Fitting a nanobody against a strand and a helix

A protein surface made of a strand lying beside a helix poses a mixed chemical problem. Exposed backbone needs hydrogen-bond partners to replace the water it loses on binding, while greasy side chains need a close-fitting cover. This site, on a DUF4429 domain-containing protein from unclassified Thermoplasmata, had both, with acidic residues nearby. The binder was a nanobody of 113 residues. All structures and binding outcomes described here were computed, and none was measured.

Target sequence: MPDIIMEINAKKADIILYDNKIKINRRKRGGILGGIPQERVLMLKDISNVNFTPVLRFRTVYGFIQFVIKGAENRQYSGDPREYREVDSDENVVTFGYKEMPVFEGLRDAV

Starting nanobody: EVQLVESGGGVVQPGGSLRLSCVASRIIFKNSRMAWYRQTPGNQRDWLATILNGDSIMYADSVKGRFTVSRDNAKNTVYLQMNSLRPEDTALYYCRDLTEDYWGQGTLVTVSS

Folding the sequences together gives this model.
Amino acid sequence: MPDIIMEINAKKADIILYDNKIKINRRKRGGILGGIPQERVLMLKDISNVNFTPVLRFRTVYGFIQFVIKGAENRQYSGDPREYREVDSDENVVTFGYKEMPVFEGLRDAV
Amino acid sequence: EVQLVESGGGVVQPGGSLRLSCVASRIIFKNSRMAWYRQTPGNQRDWLATILNGDSIMYADSVKGRFTVSRDNAKNTVYLQMNSLRPEDTALYYCRDLTEDYWGQGTLVTVSS
Repeated sequence: MPDIIMEINAKKADIILYDNKIKINRRKRGGILGGIPQERVLMLKDISNVNFTPVLRFRTVYGFIQFVIKGAENRQYSGDPREYREVDSDENVVTFGYKEMPVFEGLRDAV
Repeated sequence: EVQLVESGGGVVQPGGSLRLSCVASRIIFKNSRMAWYRQTPGNQRDWLATILNGDSIMYADSVKGRFTVSRDNAKNTVYLQMNSLRPEDTALYYCRDLTEDYWGQGTLVTVSS
């Protein structure tokens, strides 16, 4: 049975990292994310790496973590704030704010 | 081979405090990722906290504000400071090395009402 490694209760999602998988449970608020599953489960063996864009204090209002999937075409993001709609609607991406950044840095380091 | 030994468990009254230790032995020490869990008979292990490299520490909501994790790398030791203990904190407490995936044997904490 897999054990929990960490839990993150963030503004946009609850994330649980297990021994073998990541479970992302996105918050639904009036269909905000339309088309993205509320629950996304990614097996760690299927993740090749993690892309991480920090919040740039006084420059941007969000950062994100992207789980890069082995053998799949993964979207490429430049980090431009104008990409927010695309970034925030990607099922393999979680966006976060400045206060949440240390927790997501921890997640990046644990995966 | 890695061995993890928990200690510091015991019997305490509600509202009391205990400090648990987890000592790693017979390993090449590095800034390992460590976690604390607890378990009651017949139930899944509950994750309590994880300490990563550097200062990143994460806590389960059920213990946030009452439990504090720290480490002393010179002694190969991770600590769990438990304050404001409640009867529901009664459990067998384990530490885990997340880098090498080893578990301790556990130390029993009993909070009597």

Residues are numbered sequentially along each chain, without an antibody numbering scheme. In the starting model, the nanobody's Tyr37 hydrogen-bonded to the backbone of target Ile4, and its Trp47 and Thr50 to that of Ile5. Nanobody Arg45 and Arg96 formed salt bridges with target Asp3 and Asp19, respectively, while its Leu52 and Met58 reached from the strand to the helix. Each round mutated the working design, meaning the best so far, and was judged against it.

Round 1 tried L52F, which was predicted to weaken binding. Leu52, in CDR2, had rested against target Met6 and Gly106, and with phenylalanine the model found no reliable placement for the nanobody. Glycine lets a neighbour come close to a helix, and a rigid ring may have fitted that space less well than leucine.

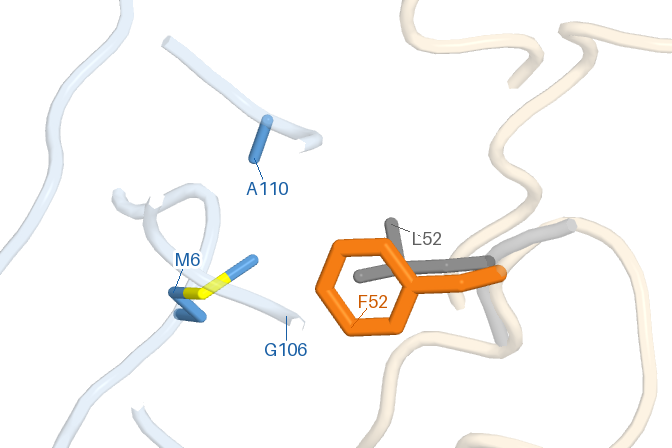
L52F overlaid on the earlier pose near target Met6, Gly106 and Ala110, with the old side chain gray, the new one orange and target residues blue. Here and below, any dashes link polar atoms that lie close in one sampled model; only those that persist from model to model count as bonds in the text.

In round 2, R96T decreased predicted affinity. Arg96, in CDR3, had paired with target Asp19, whereas threonine is short and uncharged. The variant had no convincing bound arrangement, plausibly because that salt bridge was gone.

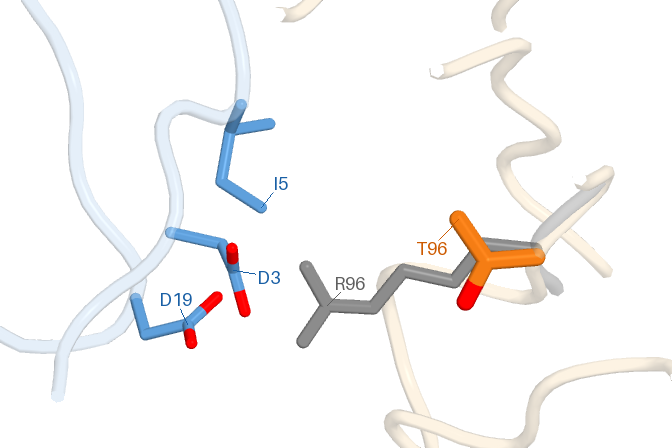
R96T overlaid on the earlier pose near target Asp3, Ile5 and Asp19.

R96G, in round 3, was predicted to be damaging too. Glycine offered target Asp19 no side chain at all, and the docking was again uncertain. Two different replacements now suggested that arginine's reach and charge mattered.

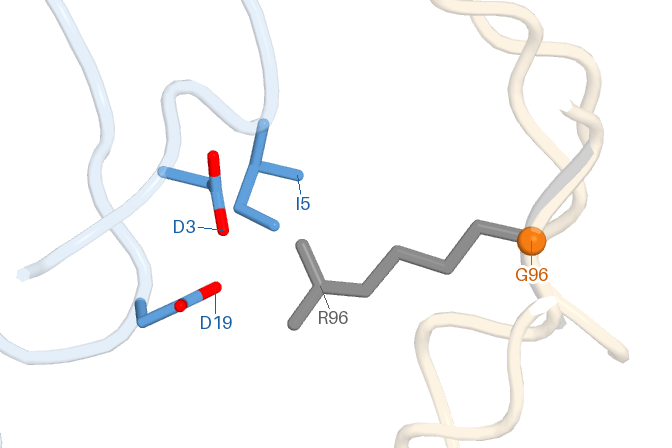
R96G overlaid on the earlier pose near target Asp3, Ile5 and Asp19.

Round 4 brought L98I, which was predicted to be tolerated. Both residues at this CDR3 position touched target Ile5, and moving the branch point preserved size and hydrophobicity. With no clear gain, the starting sequence remained the working design.

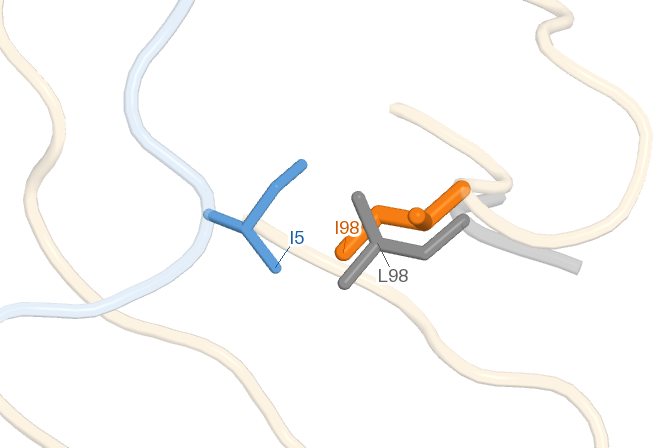
L98I beside target Ile5.

S56V followed in round 5 and was predicted to improve binding. Ser56, in CDR2, had no lasting contact, but valine leaned on Pro102 and Val103 of the target helix, probably burying some nonpolar surface. Nanobody Tyr37 also gained packing against target Asp3, while Trp47 lost its packing on Ile5 and Met58 drew away from Gly106. S56V entered the working design.

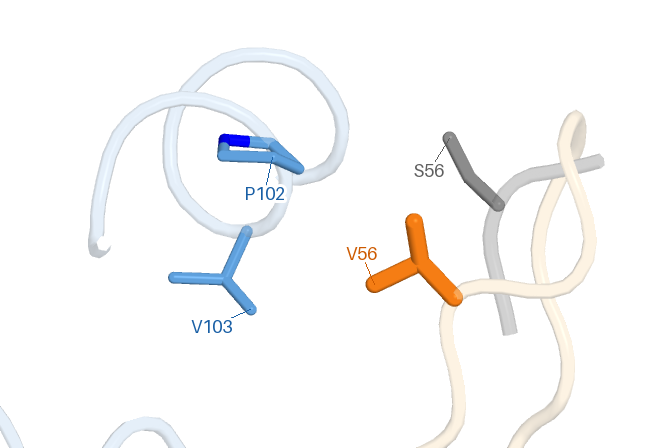
S56V beside target Pro102 and Val103.

For T50H/L52Y/R96K in round 6, the predicted effect was strongly negative. No dependable complex emerged once the residues contacting the target's Ile5 backbone, its Met6 and Gly106, and its Asp19 had all been replaced. Lysine kept the positive charge, but with two new rings in CDR2 arriving alongside it, its own effect could not be judged.

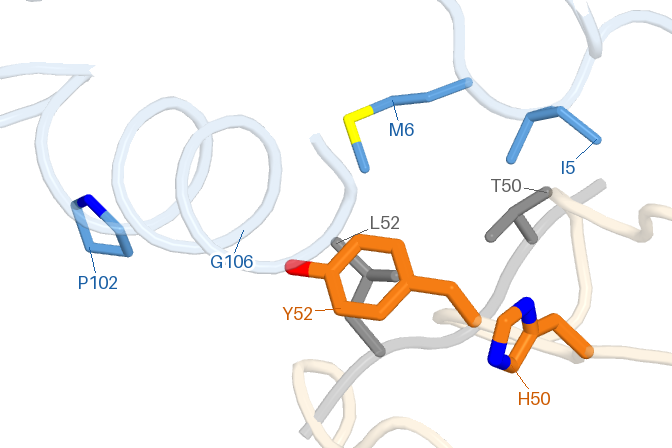
L52Y and T50H near target Ile5, Met6, Pro102 and Gly106.

Round 7 made the small change T50S, and predicted affinity fell sharply. Thr50, in CDR2, had hydrogen-bonded to the backbone of target Ile5, and the serine variant could not be placed with confidence. Serine retains the hydroxyl, so the missing methyl group may have helped to orient it or to fill space.

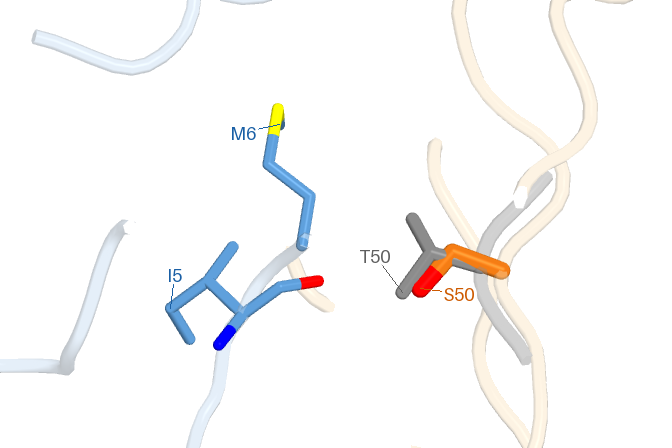
T50S overlaid on the earlier pose near target Ile5 and Met6.

L98N, in round 8, was predicted to impair binding severely. Asparagine is close to leucine in size, but it presented a polar amide to the hydrocarbon of target Ile5, and the bound position became uncertain. Since isoleucine had been tolerated, polarity was the likely problem.

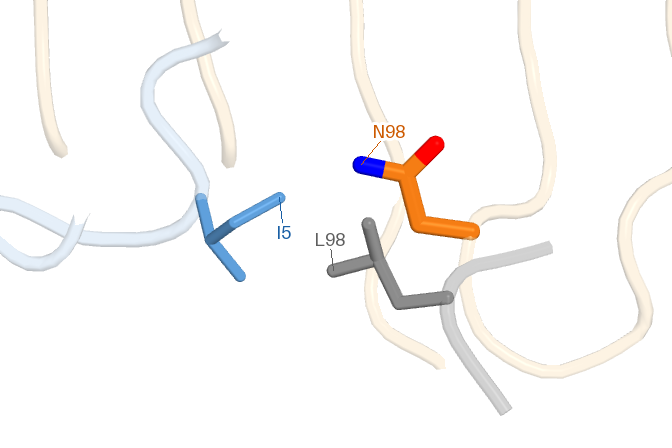
L98N beside target Ile5.

In round 9, M58Y was predicted to be advantageous. Met58, in CDR2, had been packing against target Met6. Tyrosine kept that contact, added Ile8 and Val103, and hydrogen-bonded to the Val103 backbone, so its ring and hydroxyl seemed well suited to spanning strand and helix. Nanobody Trp47 regained its packing on target Ile5, although Val56 lost its steady hold on Pro102 and Val103. The working design now carried S56V/M58Y.

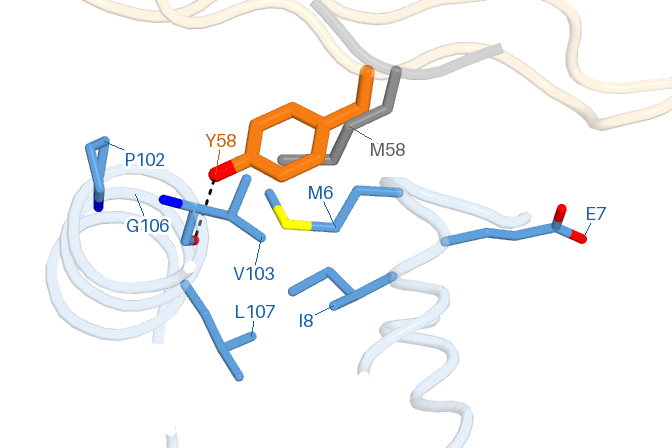
M58Y among target Met6, Ile8, Val103 and their neighbours.

Round 10 tested L98V, which lowered predicted affinity. Valine still touched target Ile5, so the contacts alone did not explain the loss. The shorter side chain may have covered it less fully in this background, and leucine stayed.

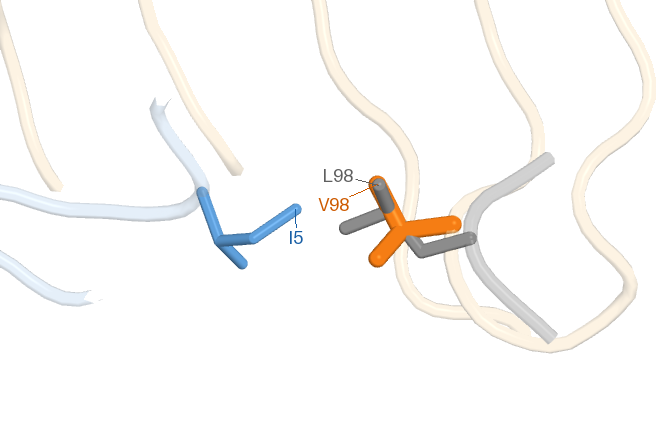
L98V beside target Ile5.

Y58V left predicted binding about the same in round 11. Valine kept target Met6 and Val103 but gave up Ile8 and the backbone hydrogen bond. Meanwhile, nanobody Val56 returned to Pro102 and Val103, which may have compensated. Tyrosine was retained, though its hydrogen bond appeared dispensable.

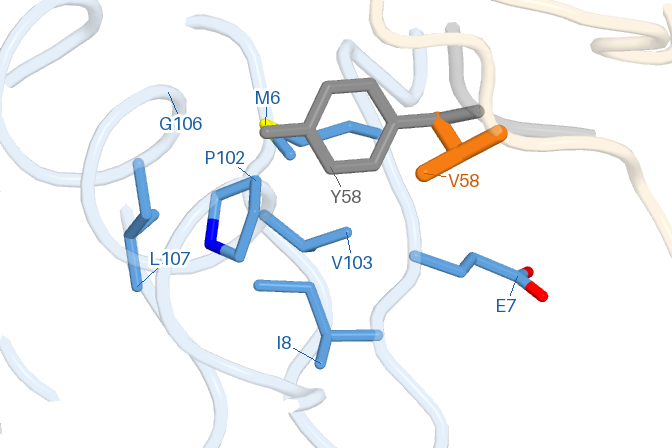
Y58V among target Met6, Ile8, Val103 and their neighbours.

Round 12 repeated T50S, now with Tyr58 present, and it was predicted to weaken binding, though less drastically than before. Serine did hydrogen-bond to the backbone of target Ile5, but nanobody Leu52 lost contact with Gly106. Threonine's shape therefore seemed to contribute something beyond the hydroxyl, perhaps by supporting nearby packing.

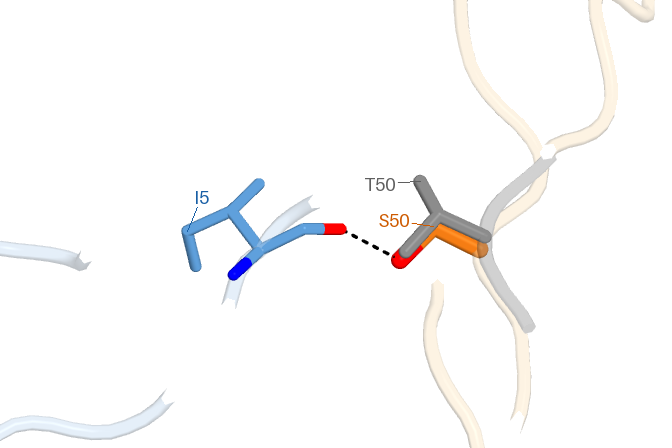
T50S beside target Ile5.

R33Y/T50L/Y58V, in round 13, was predicted to be very damaging, and no credible complex was found. Arg33, in CDR1, had only grazed target Asp109 and Ala110, and Y58V alone had been tolerated. Suspicion fell on Leu50, whose side chain cannot hydrogen-bond to target Ile5, but the new Tyr33 could also have been responsible.

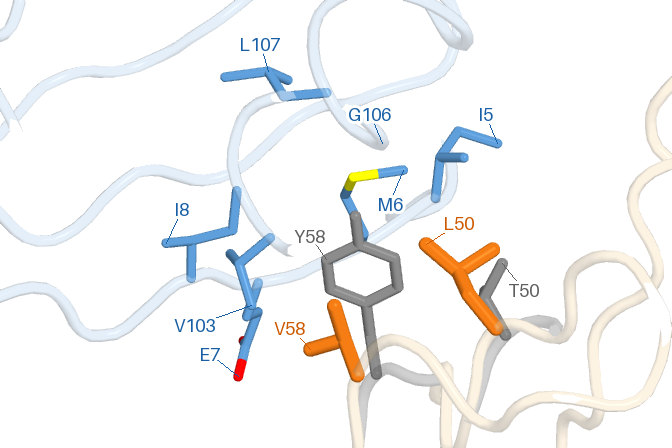
Y58V and T50L overlaid on the earlier pose near target Ile5, Met6, Ile8 and Val103.

With T50I/R96S/L98Y in round 14, predicted affinity decreased steeply. The mutations removed the hydroxyl that bonded to target Ile5, took away the charge paired with Asp19, and put a large ring in place of the leucine on Ile5. Any of these could have contributed to the lack of a settled binding mode.

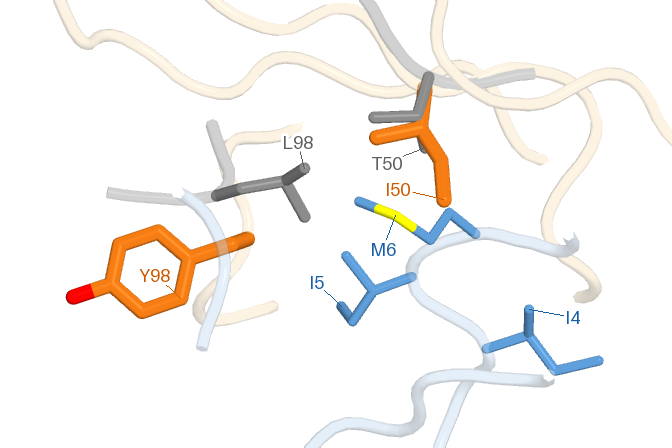
L98Y and T50I overlaid on the earlier pose near target Ile4, Ile5 and Met6.

Round 15 combined R33H/N53S/L98V and was predicted to strengthen binding. The contacts offered little explanation. His33 skimmed target Asp109 and Ala110 as arginine had, position 53 in CDR2 made no persistent contact before or after, and Val98 stayed on Ile5. Because L98V alone had been unfavourable, the gain presumably came from one or both of its companions, or from the combination. All three joined the working design.

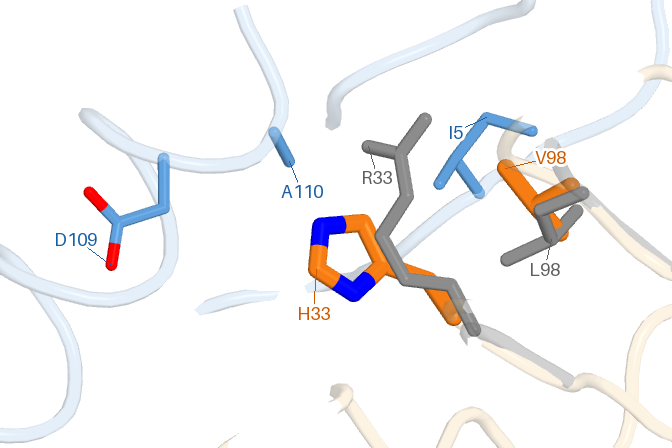
R33H and L98V near target Ile5, Asp109 and Ala110.

Y58D, in round 16, had a large negative predicted effect. A short, charged side chain replaced the ring lying against target Met6, Ile8 and Val103, and the model no longer settled on a complex. Burying a carboxylate in a patch that had accepted methionine, tyrosine and valine would probably be costly, especially near target Glu7.

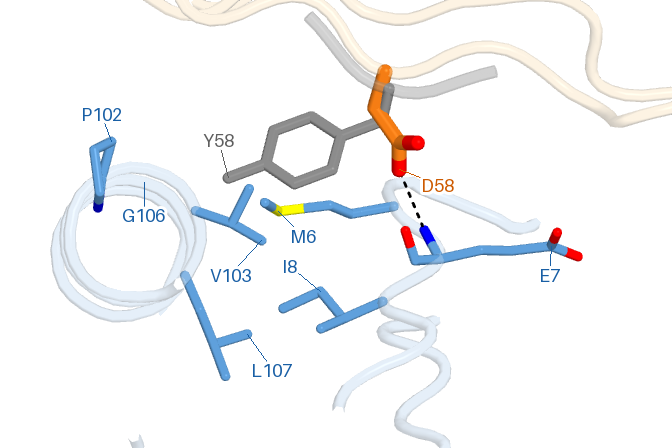
Y58D among target Met6, Glu7, Ile8, Val103 and their neighbours.

In round 17, V56W/Y58I/V98L was predicted to impair binding. Where Val56 had just brushed target Pro102, tryptophan hydrogen-bonded to its backbone and covered Met6, Val103 and Gly106. Nanobody Asp61 also gained a hydrogen bond to target Asn9. However, Ile58 lost tyrosine's hydrogen bond and only skimmed Met6, Glu7 and Ile8, while Leu52 lost Met6. Position 98 stayed on Ile5. The new contacts apparently did not repay those displaced, though no single mutation could be blamed.

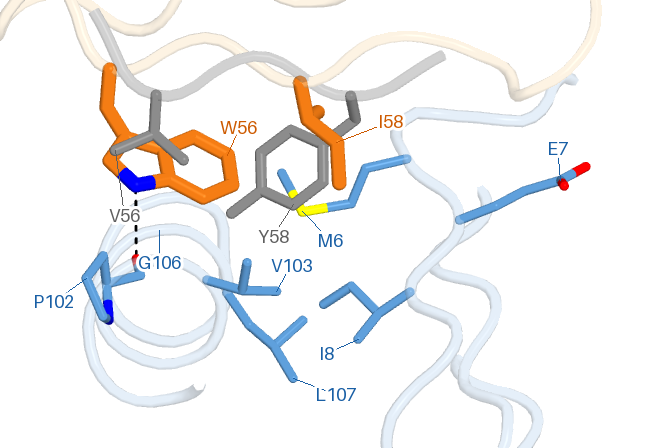
Y58I and V56W among target Met6, Ile8, Pro102, Val103 and Gly106.

F29L/K30S/D55G, in round 18, made no clear difference to predicted affinity. Positions 29 and 30 in CDR1 and 55 in CDR2 had no sustained contact with the target in either version, which fitted the neutral result. These mutations were not kept.

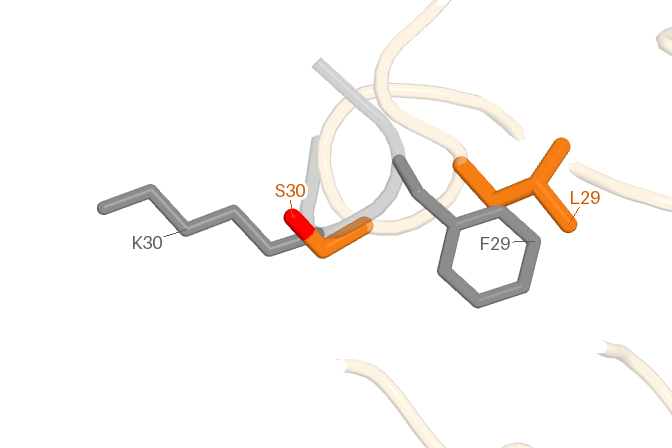
F29L and K30S, with no target residue close enough to be drawn.

The best design overall was the one from round 15, carrying R33H/N53S/S56V/M58Y/L98V. It was predicted to bind far better than the starting nanobody, with a confidently modelled interface.

Final nanobody: EVQLVESGGGVVQPGGSLRLSCVASRIIFKNSHMAWYRQTPGNQRDWLATILSGDVIYYADSVKGRFTVSRDNAKNTVYLQMNSLRPEDTALYYCRDVTEDYWGQGTLVTVSS

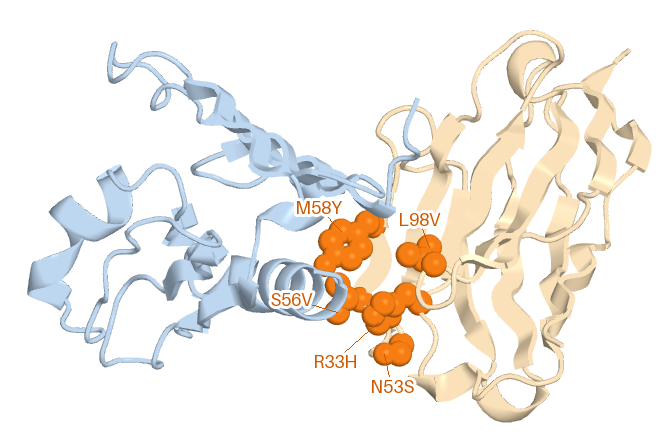
The whole final complex, with the target pale blue, the nanobody pale orange and the side chains that differ from the start as orange spheres.

For this target, the predictions favour a binder that hydrogen-bonds to the backbone around Ile4 and Ile5 and covers the nonpolar surface between strand and helix. Much of the modelled interface came from the nanobody framework: Tyr37 and Trp47 along that backbone, Arg45 and Trp103 at target Asp3, and Gln44 at Met1. None of these was mutated, so their alternatives remain untested. The same goes for nanobody Asp61, which ended up close to the like charge of target Glu7.

In the binder's loops, the predictions favour threonine at position 50 for the Ile5 backbone, leucine at 52 against Met6 and Gly106, and arginine at 96 for Asp19. Position 58 is best served by a side chain that can pack on Met6 and Val103, with tyrosine and valine about equal. Valine at 56 helped when introduced, although its contacts depended on its neighbour at 58. Position 98 suits an aliphatic residue against Ile5, with valine favoured only in the company of His33 and Ser53. The predictions argue against a ring at 52, trimming or replacing Thr50, removing the charge at 96, a polar amide at 98 and an acid at 58.